A tryptophan on a β-strand, set among hydrophobic side chains and bordered by mostly basic ones, was the most distinctive residue of the site. The target was a chalcone isomerase domain-containing protein from Gammaproteobacteria, and the binder was a 69-residue, three-helix miniprotein. All structures and outcomes were computed rather than measured, with effects on binding predicted from modeled interfaces.

Target sequence: MLRLSGLILTLLLATTSSANVTAELNQVGNATLKVMFWTIYDSYLYSKDGVYRGVEPELALRIDYRRNIKRDDLIDRTRKEWRKQGVYAGSSETWLQQLGAIWPDMKRGDQIVLRVNAELASEFFFNGELVGSIVDPIFTQRFLSIWLSEKSSYPDLRDQLVGLS

Starting binder: DKPLTYDEIVELIKKLMNEEFGFDPKGPEDEEKAKMTANKFLKYMKKRGKKSSDVTEDELEEWMKEASQ

The predicted pose of the binder on its target:
């Protein structure tokens, strides 16, 4: 059964997952988005030491989808949230096009992680695989503000994510 | 204007879930959740002494967001 041992090793190498994207980070908080009787996603915020101090390297936002959501609906929601916060302008449509090239349609059980790198770029991981990045630090700030700003559409979820409740 | 029917409220809720919250309700489970949402909304309207004919899409959307928090 040495080949079963080799198969087990191969399976361990093939099981690199989205958990490894945040494995060396510490959780700041978590929240579940529910709208009426629908549970939409679970969200988790991570940082190097488990404290949120704003957008900085090694900050990570993880979204575990509990429903199927089309990519174009995620794009439309992002546009709507930026408009609500008064930050829709300039590069916003270019950034939405970049997101449309990066994001697949989401199925129940799919995971997206945004990880902030040393240059304050947004790296996107889909089910543990790097699928693209947007390098503009202004994008990183404005996109994360959808969840993390005091102007968030869901302020109770924001407070849970940033460790205030 | 005519009062919204129960079925029209259910369809508006499904439309709002798609347009404002980013997913398209489909199938029997989502239909039941839309009906449950409509029932909760109608109970809210009755409590406030409002008629379905007075409901706007914006009021339903705002109510759905508040009720979900």
């Amino acid at each position: 059964m040495l080949r079963l041992s080799g198969l087990i090793l191969t399976l361990l190498l093939a099981t690199t997952s989205s958990a490894n994207v945040t494995a060396e980070l510490n959780q700041v908080g978590n929240a579940t988005l529910k709208v009426m009787f629908w549970t939409i996603y679970d969200s988790y915020l991570y940082s190097k030491d488990g404290v949120y101090r704003g957008v900085e390297p090694e900050l990570a936002l993880r979204i575990d989808y509990r429903r199927n959501i089309k990519r174009d609906d995620l794009i439309d929601r992002t546009r709507k949230e930026w408009r609500k916060q008064g930050v829709y302008a300039g590069s916003s449509e270019t950034w939405l096009q970049q997101l449309g090239a990066i994001w697949p349609d989401m199925k129940r059980g799919d995971q997206i992680v945004l990880r902030v790198n040393a240059e304050l770029a947004s790296e996107f991981f889909f089910n543990g695989e790097l699928v693209g990045s947007i390098v503009d630090p202004i994008f990183t700030q404005r996109f994360l503000s959808i969840w993390l700003s005091e102007k968030s559409s869901y302020p109770d979820l924001r407070d849970q994510l940033v460790g205030l409740s | 204007d005519k009062p919204l029917t129960y079925d029209e409220i259910v369809e508006l809720i499904k439309k709002l879930m798609n347009e404002e919250f980013g997913f398209d309700p489909k199938g029997p489970e989502d239909e039941e959740k839309a009906k449950m949402t409509a029932n909760k909304f109608l109970k809210y309207m009755k409590k406030r002494g409002k008629k379905s004919s007075d409901v706007t899409e914006d009021e339903l959307e705002e109510w759905m967001k508040e009720a979900s928090q």

Each step mutated the incumbent, the best binder up to that point, and was compared with it.

Step 1 introduced Met17Tyr in helix 1, where the methionine lay against target Val35 and Trp38. The calculation strongly disfavored it. The tyrosine kept both contacts and reached target Ile40, but binder Phe23 no longer met Trp38. A rigid ring may have crowded a space that suited a flexible chain.

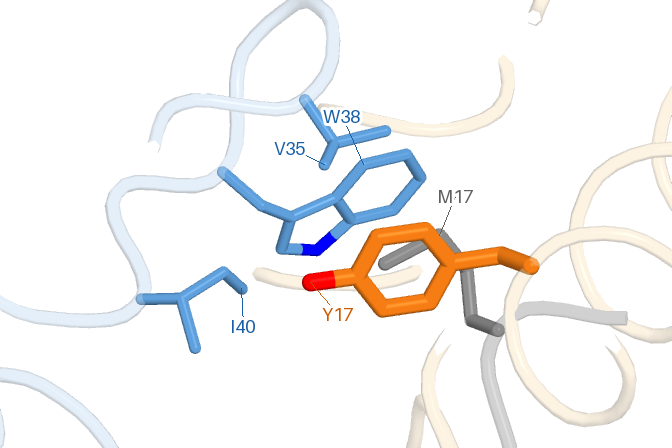
Met17Tyr beside target Val35, Trp38 and Ile40, with the old side chain in gray, the new one in orange and target residues in blue. Here and below, any dashes link polar atoms that lie close in one sampled model; some don't hold up in repeat predictions, and the text doesn't count them.

Step 2 tested Glu20Gln/Met64Arg. Glu20, in helix 1, formed a salt bridge with target Lys80 and a backbone hydrogen bond to Arg77, while Met64, in helix 3, grazed target Met36. The pair was predicted to weaken binding. Gln20 retained only the backbone bond, and Arg64 rested on target Met36. Removing an acid and adding a base may have been a poor match for this basic site.

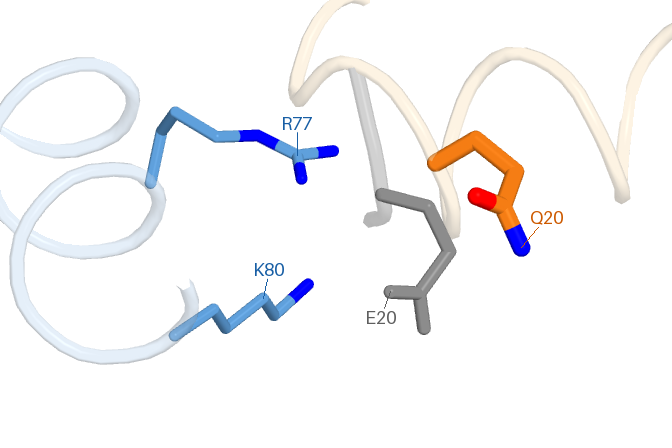
Glu20Gln with target Arg77 and Lys80.

In step 3, Phe21Val/Lys33Ser replaced a helix 1 ring touching target Val35 and a helix 2 lysine lying along target Phe37 and Trp38. Predicted binding was much weaker. Val21 contacted Val35 and Ile40, and Ser33 added a hydrogen bond to the Phe37 backbone, but binder Pro25 lost Trp38. Both replacements were smaller and probably buried less hydrophobic surface.

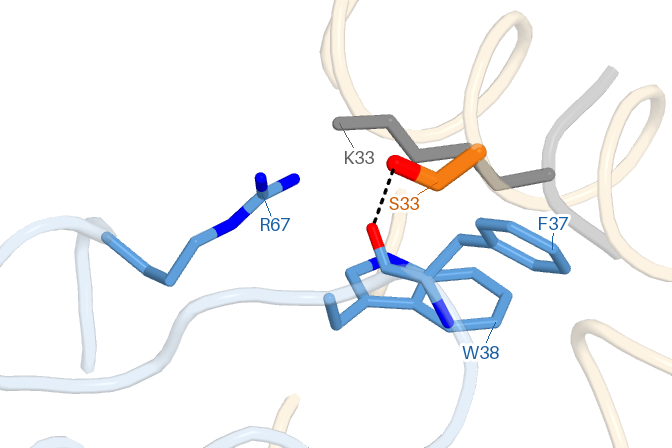
Lys33Ser with target Phe37, Trp38 and Arg67.

Step 4 combined Asn18His/Phe23Val/Pro25Met/Pro28Glu. In the loop after helix 1, Phe23 contacted target Trp38, Ile40, Arg67 and Ile69, and Pro25 contacted Trp38. Asn18 in helix 1 skimmed target Asp73, and Pro28 in helix 2 had no stable partner. The calculation favored the set, which became the incumbent. Val23 kept only Arg67, Met25 lay on Trp38, and His18 and Glu28 made little or no contact. Binder Glu20 gained a salt bridge to target Arg77, the Asp24 backbone bonded to target Arg67, and Lys26 was no longer close to target Lys70. The loop may have settled into a better position, although no single mutation could be credited.

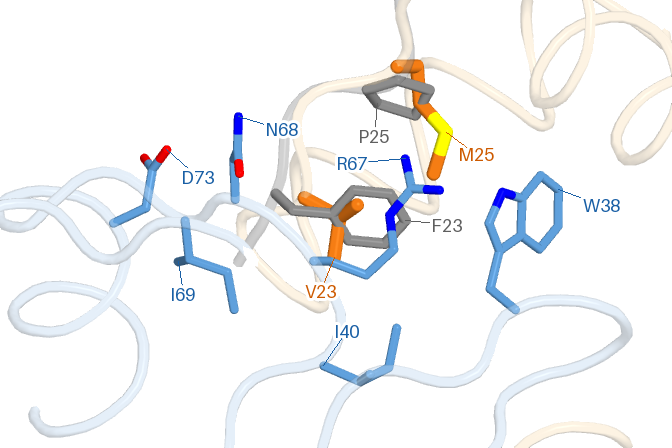
Phe23Val/Pro25Met with target Trp38, Ile40, Arg67, Asn68, Ile69 and Asp73.

Step 5 introduced Phe21Asp/Lys40Met/Met64Ile/Ser68Phe. Phe21 sat on target Val35 and Lys40, in helix 2, on Phe37. In helix 3, Met64 and Ser68 brushed target Met36, with Ser68 also near Val35 and Tyr154. The variant was strongly disfavored by the calculation. The binder shifted, with Phe68 against target Val35, Met36, Trp38 and Ile40 and Met40 against Met36 and Phe37, while Asp21 and Ile64 had no lasting contact. Binder Met17 lost Val35, and Glu20 lost Arg77. A charge in place of Phe21 and a new ring elsewhere plausibly unseated helix 1.

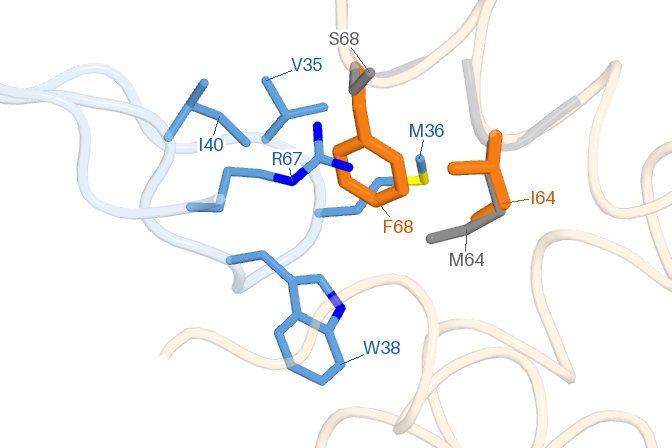
Ser68Phe/Met64Ile with target Val35, Met36, Trp38, Ile40 and Arg67, the old binder superimposed on the new pose.

Step 6 was Glu20Met/Asp24Glu/Asp30Ile/Lys33Arg. Glu20 paired with target Arg77, the Asp24 backbone bonded to Arg67, and Lys33 lay along Phe37 and Trp38. Asp30, in helix 2, both hydrogen-bonded to target Trp38 and formed a salt bridge with Arg67. Together the mutations were predicted to weaken binding greatly. Ile30 made neither interaction, Met20 lost the salt bridge and Glu24 only grazed target Asn68, though Arg33 gained a bond to the Phe37 backbone. The missing carboxylates at positions 20 and 30 were a likely cause.

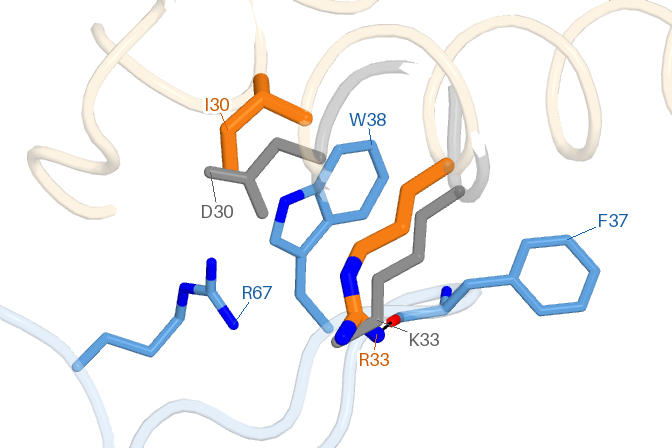
Lys33Arg/Asp30Ile with target Phe37, Trp38 and Arg67.

Step 7 tested Gly22Lys/Met25Thr/Met36Phe/Gln69Leu. In the loop, Gly22 lightly touched target Asn68, Ile69, Lys70 and Asp73, and Met25 covered Trp38. The binder's Met36, in helix 2, met target Phe37, and its terminal Gln69 skimmed Ser153 and Tyr154. The calculation disfavored the combination. Lys22 reached Asp73, Thr25 and Phe36 kept their predecessors' partners, and Leu69 stayed peripheral. The salt bridge from binder Glu20 to target Arg77 disappeared, perhaps because replacing the glycine altered the turn out of helix 1.

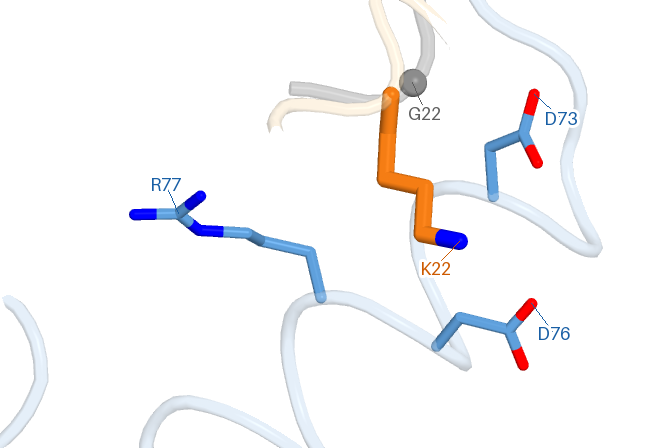
Gly22Lys with target Asp73, Asp76 and Arg77.

In step 8, the mutations were His18Phe/Asp30Lys/Ala34Gly/Met36Leu. His18 grazed target Asp73; along helix 2, Asp30 linked target Trp38 and Arg67, Ala34 touched Trp38, and Met36 touched Phe37. The calculation strongly disfavored this variant. It could not be placed reliably on the target, so its contacts were unknown. Reversing the charge beside Arg67 was a plausible cause, but was not tested alone.

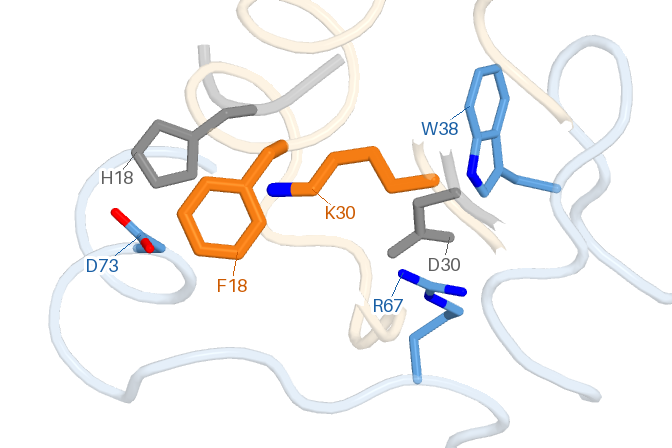
Asp30Lys/His18Phe with target Trp38, Arg67 and Asp73, the variant superimposed on the earlier design's pose.

Step 9 introduced Glu19Arg/Asp24Glu. Both original residues hydrogen-bonded through their backbones, Glu19 in helix 1 to target Lys80 and Asp24 in the loop to Arg67. Asp24 also lay near the like charge of target Asp73. The pair was predicted to strengthen binding and was carried forward. Both bonds persisted, and Glu24 now rested on target Asn68, formed a backbone-to-backbone hydrogen bond with it and escaped Asp73. The longer acid seemed to fit this target loop better, although it had not rescued the variant in step 6.

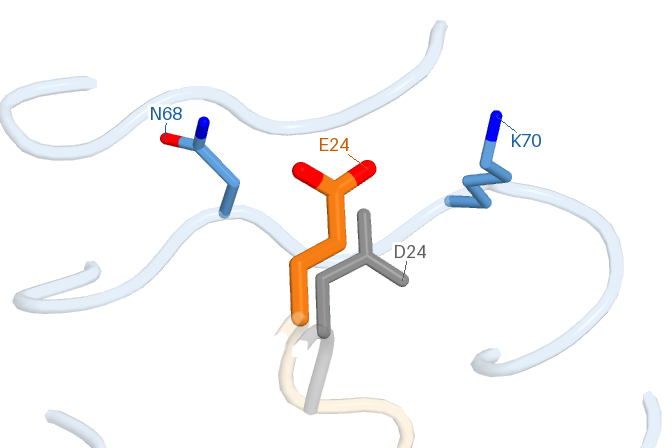
Asp24Glu with target Asn68 and Lys70.

Step 10 made the mutation Val10Ala at a helix 1 position with no persistent target contact. Predicted binding was essentially unchanged, and the incumbent was retained. Ala10 likewise stayed clear of the target, which probably explained the tolerance. A new hydrogen bond from binder Ser68 to the backbone of target Met36 brought no evident benefit.

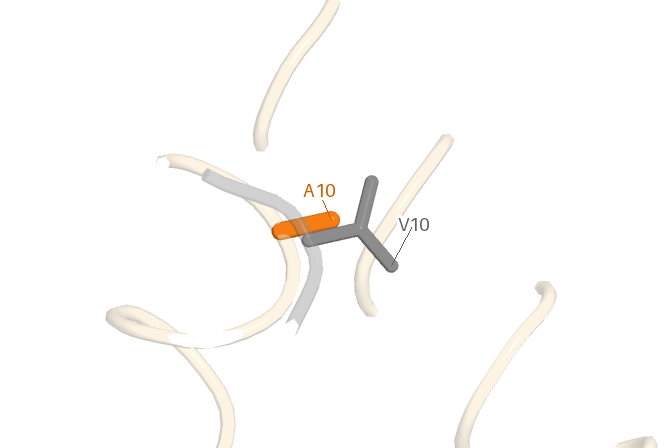
Val10Ala, with no target residue near enough to be drawn.

In step 11, Glu24Thr/Ala34Val changed the loop residue bonded to target Arg67 and Asn68 and the helix 2 alanine against Trp38. The pair was disfavored by the calculation. Thr24 kept only a glancing contact with Arg67. Val34 still met Trp38, but binder Ile13 no longer did, and Val23 lost target Ile40. Either the lost loop bonds or a branched side chain crowding the tryptophan could have been responsible.

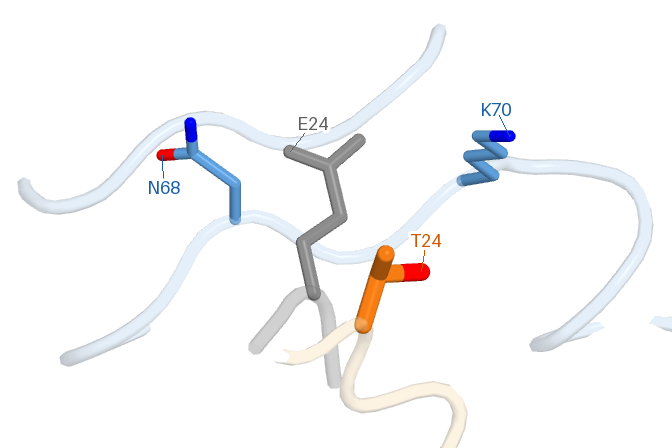
Glu24Thr with target Asn68 and Lys70.

Step 12 tested His18Tyr; in the incumbent, this histidine hydrogen-bonded to target Asp73. The mutation was predicted to weaken binding. Tyr18 touched Asp73 without bonding to it, binder Glu24 lost its hold on target Asn68, and Val23 lost Ile40. The larger ring apparently could not reproduce the imidazole's geometry and disturbed the adjacent loop.

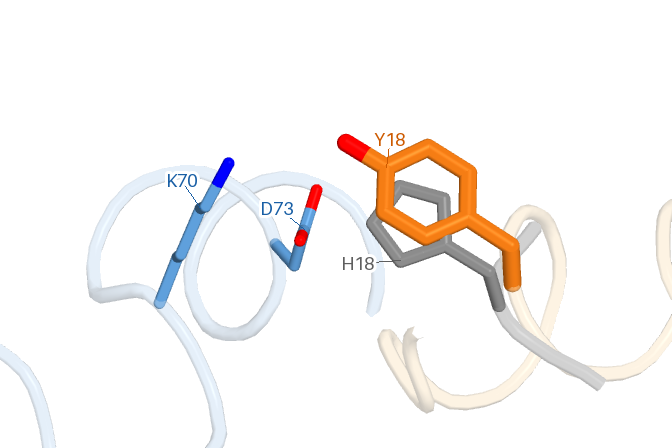
His18Tyr with target Lys70 and Asp73.

Step 13 introduced Met64Phe in helix 3, where the methionine by then made no stable contact with the target. The calculation favored it, and it entered the incumbent. Phe64 lay against target Met36, with no other contact changing. Aromatic rings pair well with methionine, and this one probably extended the hydrophobic interface. Arginine had reached the same residue in step 2, but with a charge and an accompanying mutation.

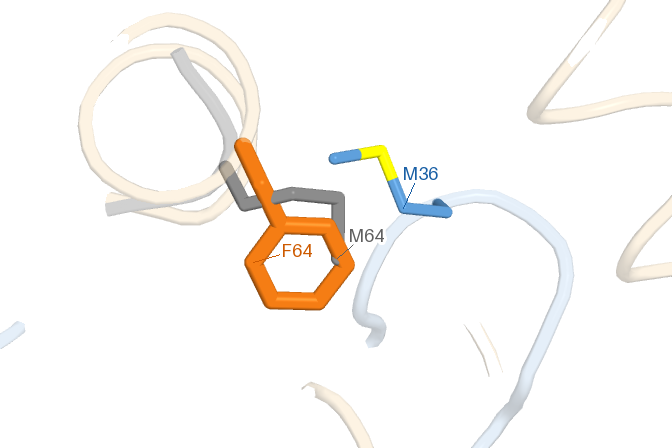
Met64Phe with target Met36.

Step 14 was Glu20Lys/Met25Phe. The Glu20 backbone bonded to target Arg77, and Met25 lay on Trp38. Binding was predicted to be far weaker. The new residues preserved both contacts, yet binder Ile13, His18 and Val23 lost their packing against target Trp38, Asp73 and Ile40, respectively. A lysine near target Arg77 and Lys80 may have been repelled, and a stiff ring at position 25 may have displaced its neighbors.

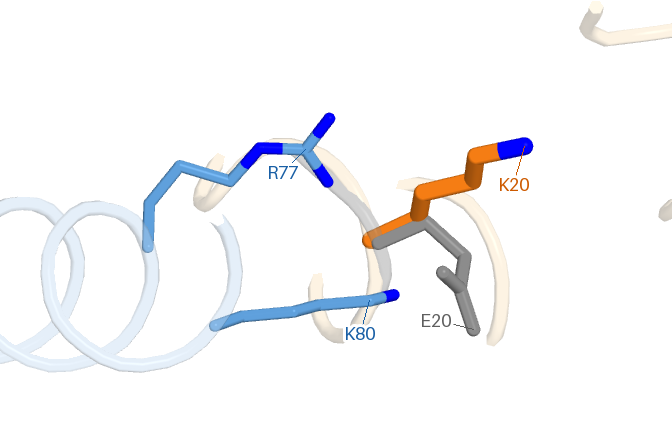
Glu20Lys with target Arg77 and Lys80.

In step 15, Met17Trp/Glu24His replaced the methionine on target Val35 and Trp38 and the glutamate engaging Arg67, Asn68 and Lys70. The calculation disfavored the pair by a wide margin. Trp17 additionally reached target Met36, but His24 kept only Lys70, and binder Ile13, His18 and Val23 lost the same packing as in step 14. As in step 1, an aromatic residue at position 17 seemed too bulky, though the lost loop bonds may also have mattered.

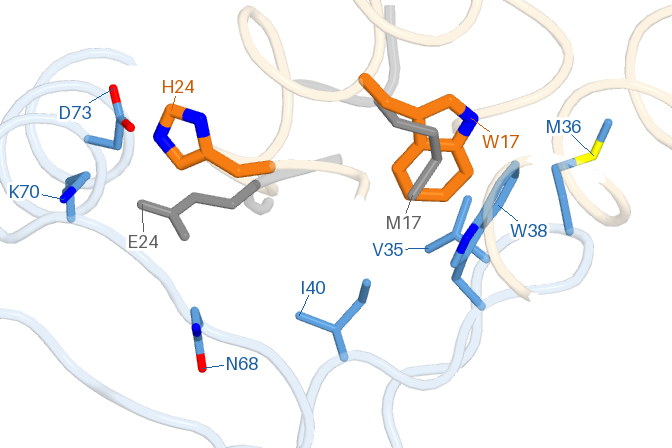
Met17Trp/Glu24His with target Val35, Met36, Trp38, Ile40, Asn68, Lys70 and Asp73.

Step 16 tested Lys26Asn at a loop position that only brushed target Asn68. The calculation was indifferent, and the lysine stayed. Asn26 had no lasting contact, suggesting that this side chain contributed little to the interface.

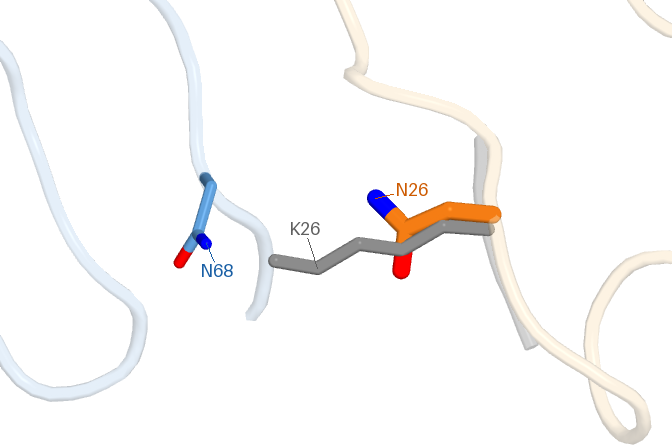
Lys26Asn with target Asn68.

Step 17 combined Arg19Met/Ala34Gly. Arg19 bonded to target Lys80 through its backbone, and Ala34 touched Trp38. Predicted binding stayed about the same, so neither mutation was kept. Met19 preserved the bond, which required no particular side chain, while Gly34 scarcely reached Trp38. Binder Phe21 gained contact with target Arg77 and His18 lost its packing on Asp73, so small gains and losses may have canceled.

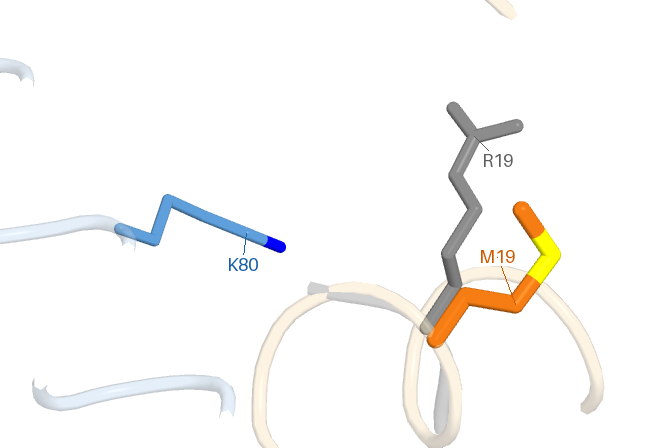
Arg19Met with target Lys80.

Step 18 introduced Glu24Asp, shortening the residue that bonded to target Arg67 and Asn68 and rested on Asn68 and Lys70. This reversion was predicted to weaken binding. Asp24 held on to Asn68 but lost Arg67 and Lys70. Because the charge was unchanged, the result pointed to side-chain length, and it supported a role for Glu24 in the gain at step 9.

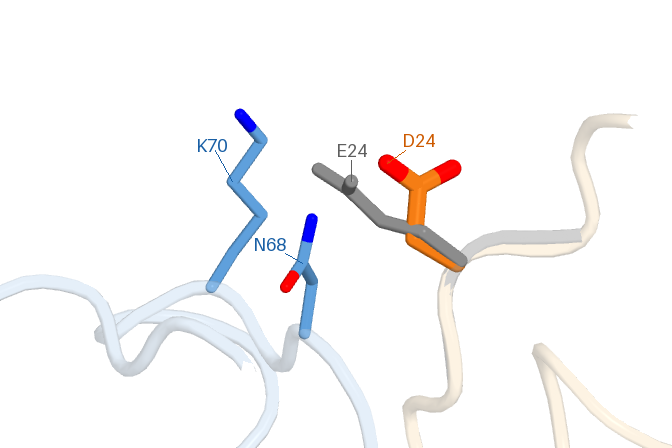
Glu24Asp with target Asn68 and Lys70.

The best design overall was the incumbent from step 13, which carried Asn18His/Glu19Arg/Phe23Val/Asp24Glu/Pro25Met/Pro28Glu/Met64Phe. The calculation strongly favored it over the starting binder, and its interface was modeled with confidence.

Final binder: DKPLTYDEIVELIKKLMHREFGVEMKGEEDEEKAKMTANKFLKYMKKRGKKSSDVTEDELEEWFKEASQ

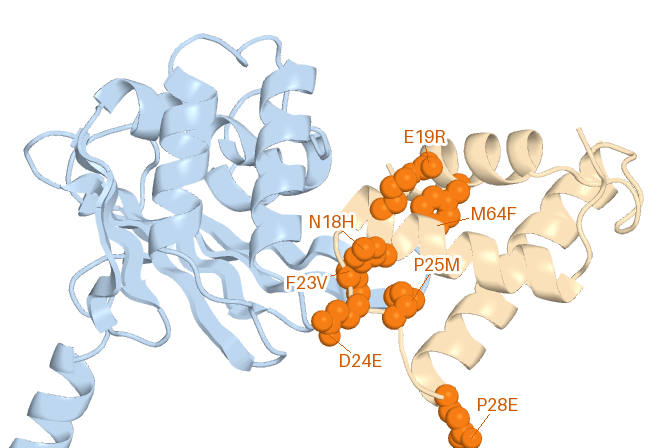
The final complex, with the target in pale blue, the binder in pale orange and side chains that differ from the start as orange spheres.

Taken together, the predictions favored a close hydrophobic fit around target Val35, Met36, Phe37 and Trp38. Binder Ile13, Met17, Met25, Lys33 and Ala34 enclosed the tryptophan, and Met17 and Phe21 covered Val35. Binder Lys33, Met36 and Thr37 lined Phe37, while Thr37, Trp63, Phe64 and Ala67 met the target's Met36. Single mutations supported flexible methionine over tyrosine at position 17 and phenylalanine over methionine at position 64.

At the polar rim, they favored histidine over tyrosine at position 18, facing target Asp73, and glutamate over aspartate at position 24, along Arg67, Asn68 and Lys70. Evidence from combined mutations also suggested keeping Asp30 between target Trp38 and Arg67, an acid at position 20 near Arg77 and Lys80, a large hydrophobic residue at 21 and a small one at 34. Positions 10, 19 and 26 tolerated the replacements tried. The changes to avoid, as far as the predictions showed, were bulky rings at position 17, loss or reversal of the acids facing the basic rim, and mutations that added a local contact while loosening the surrounding fit.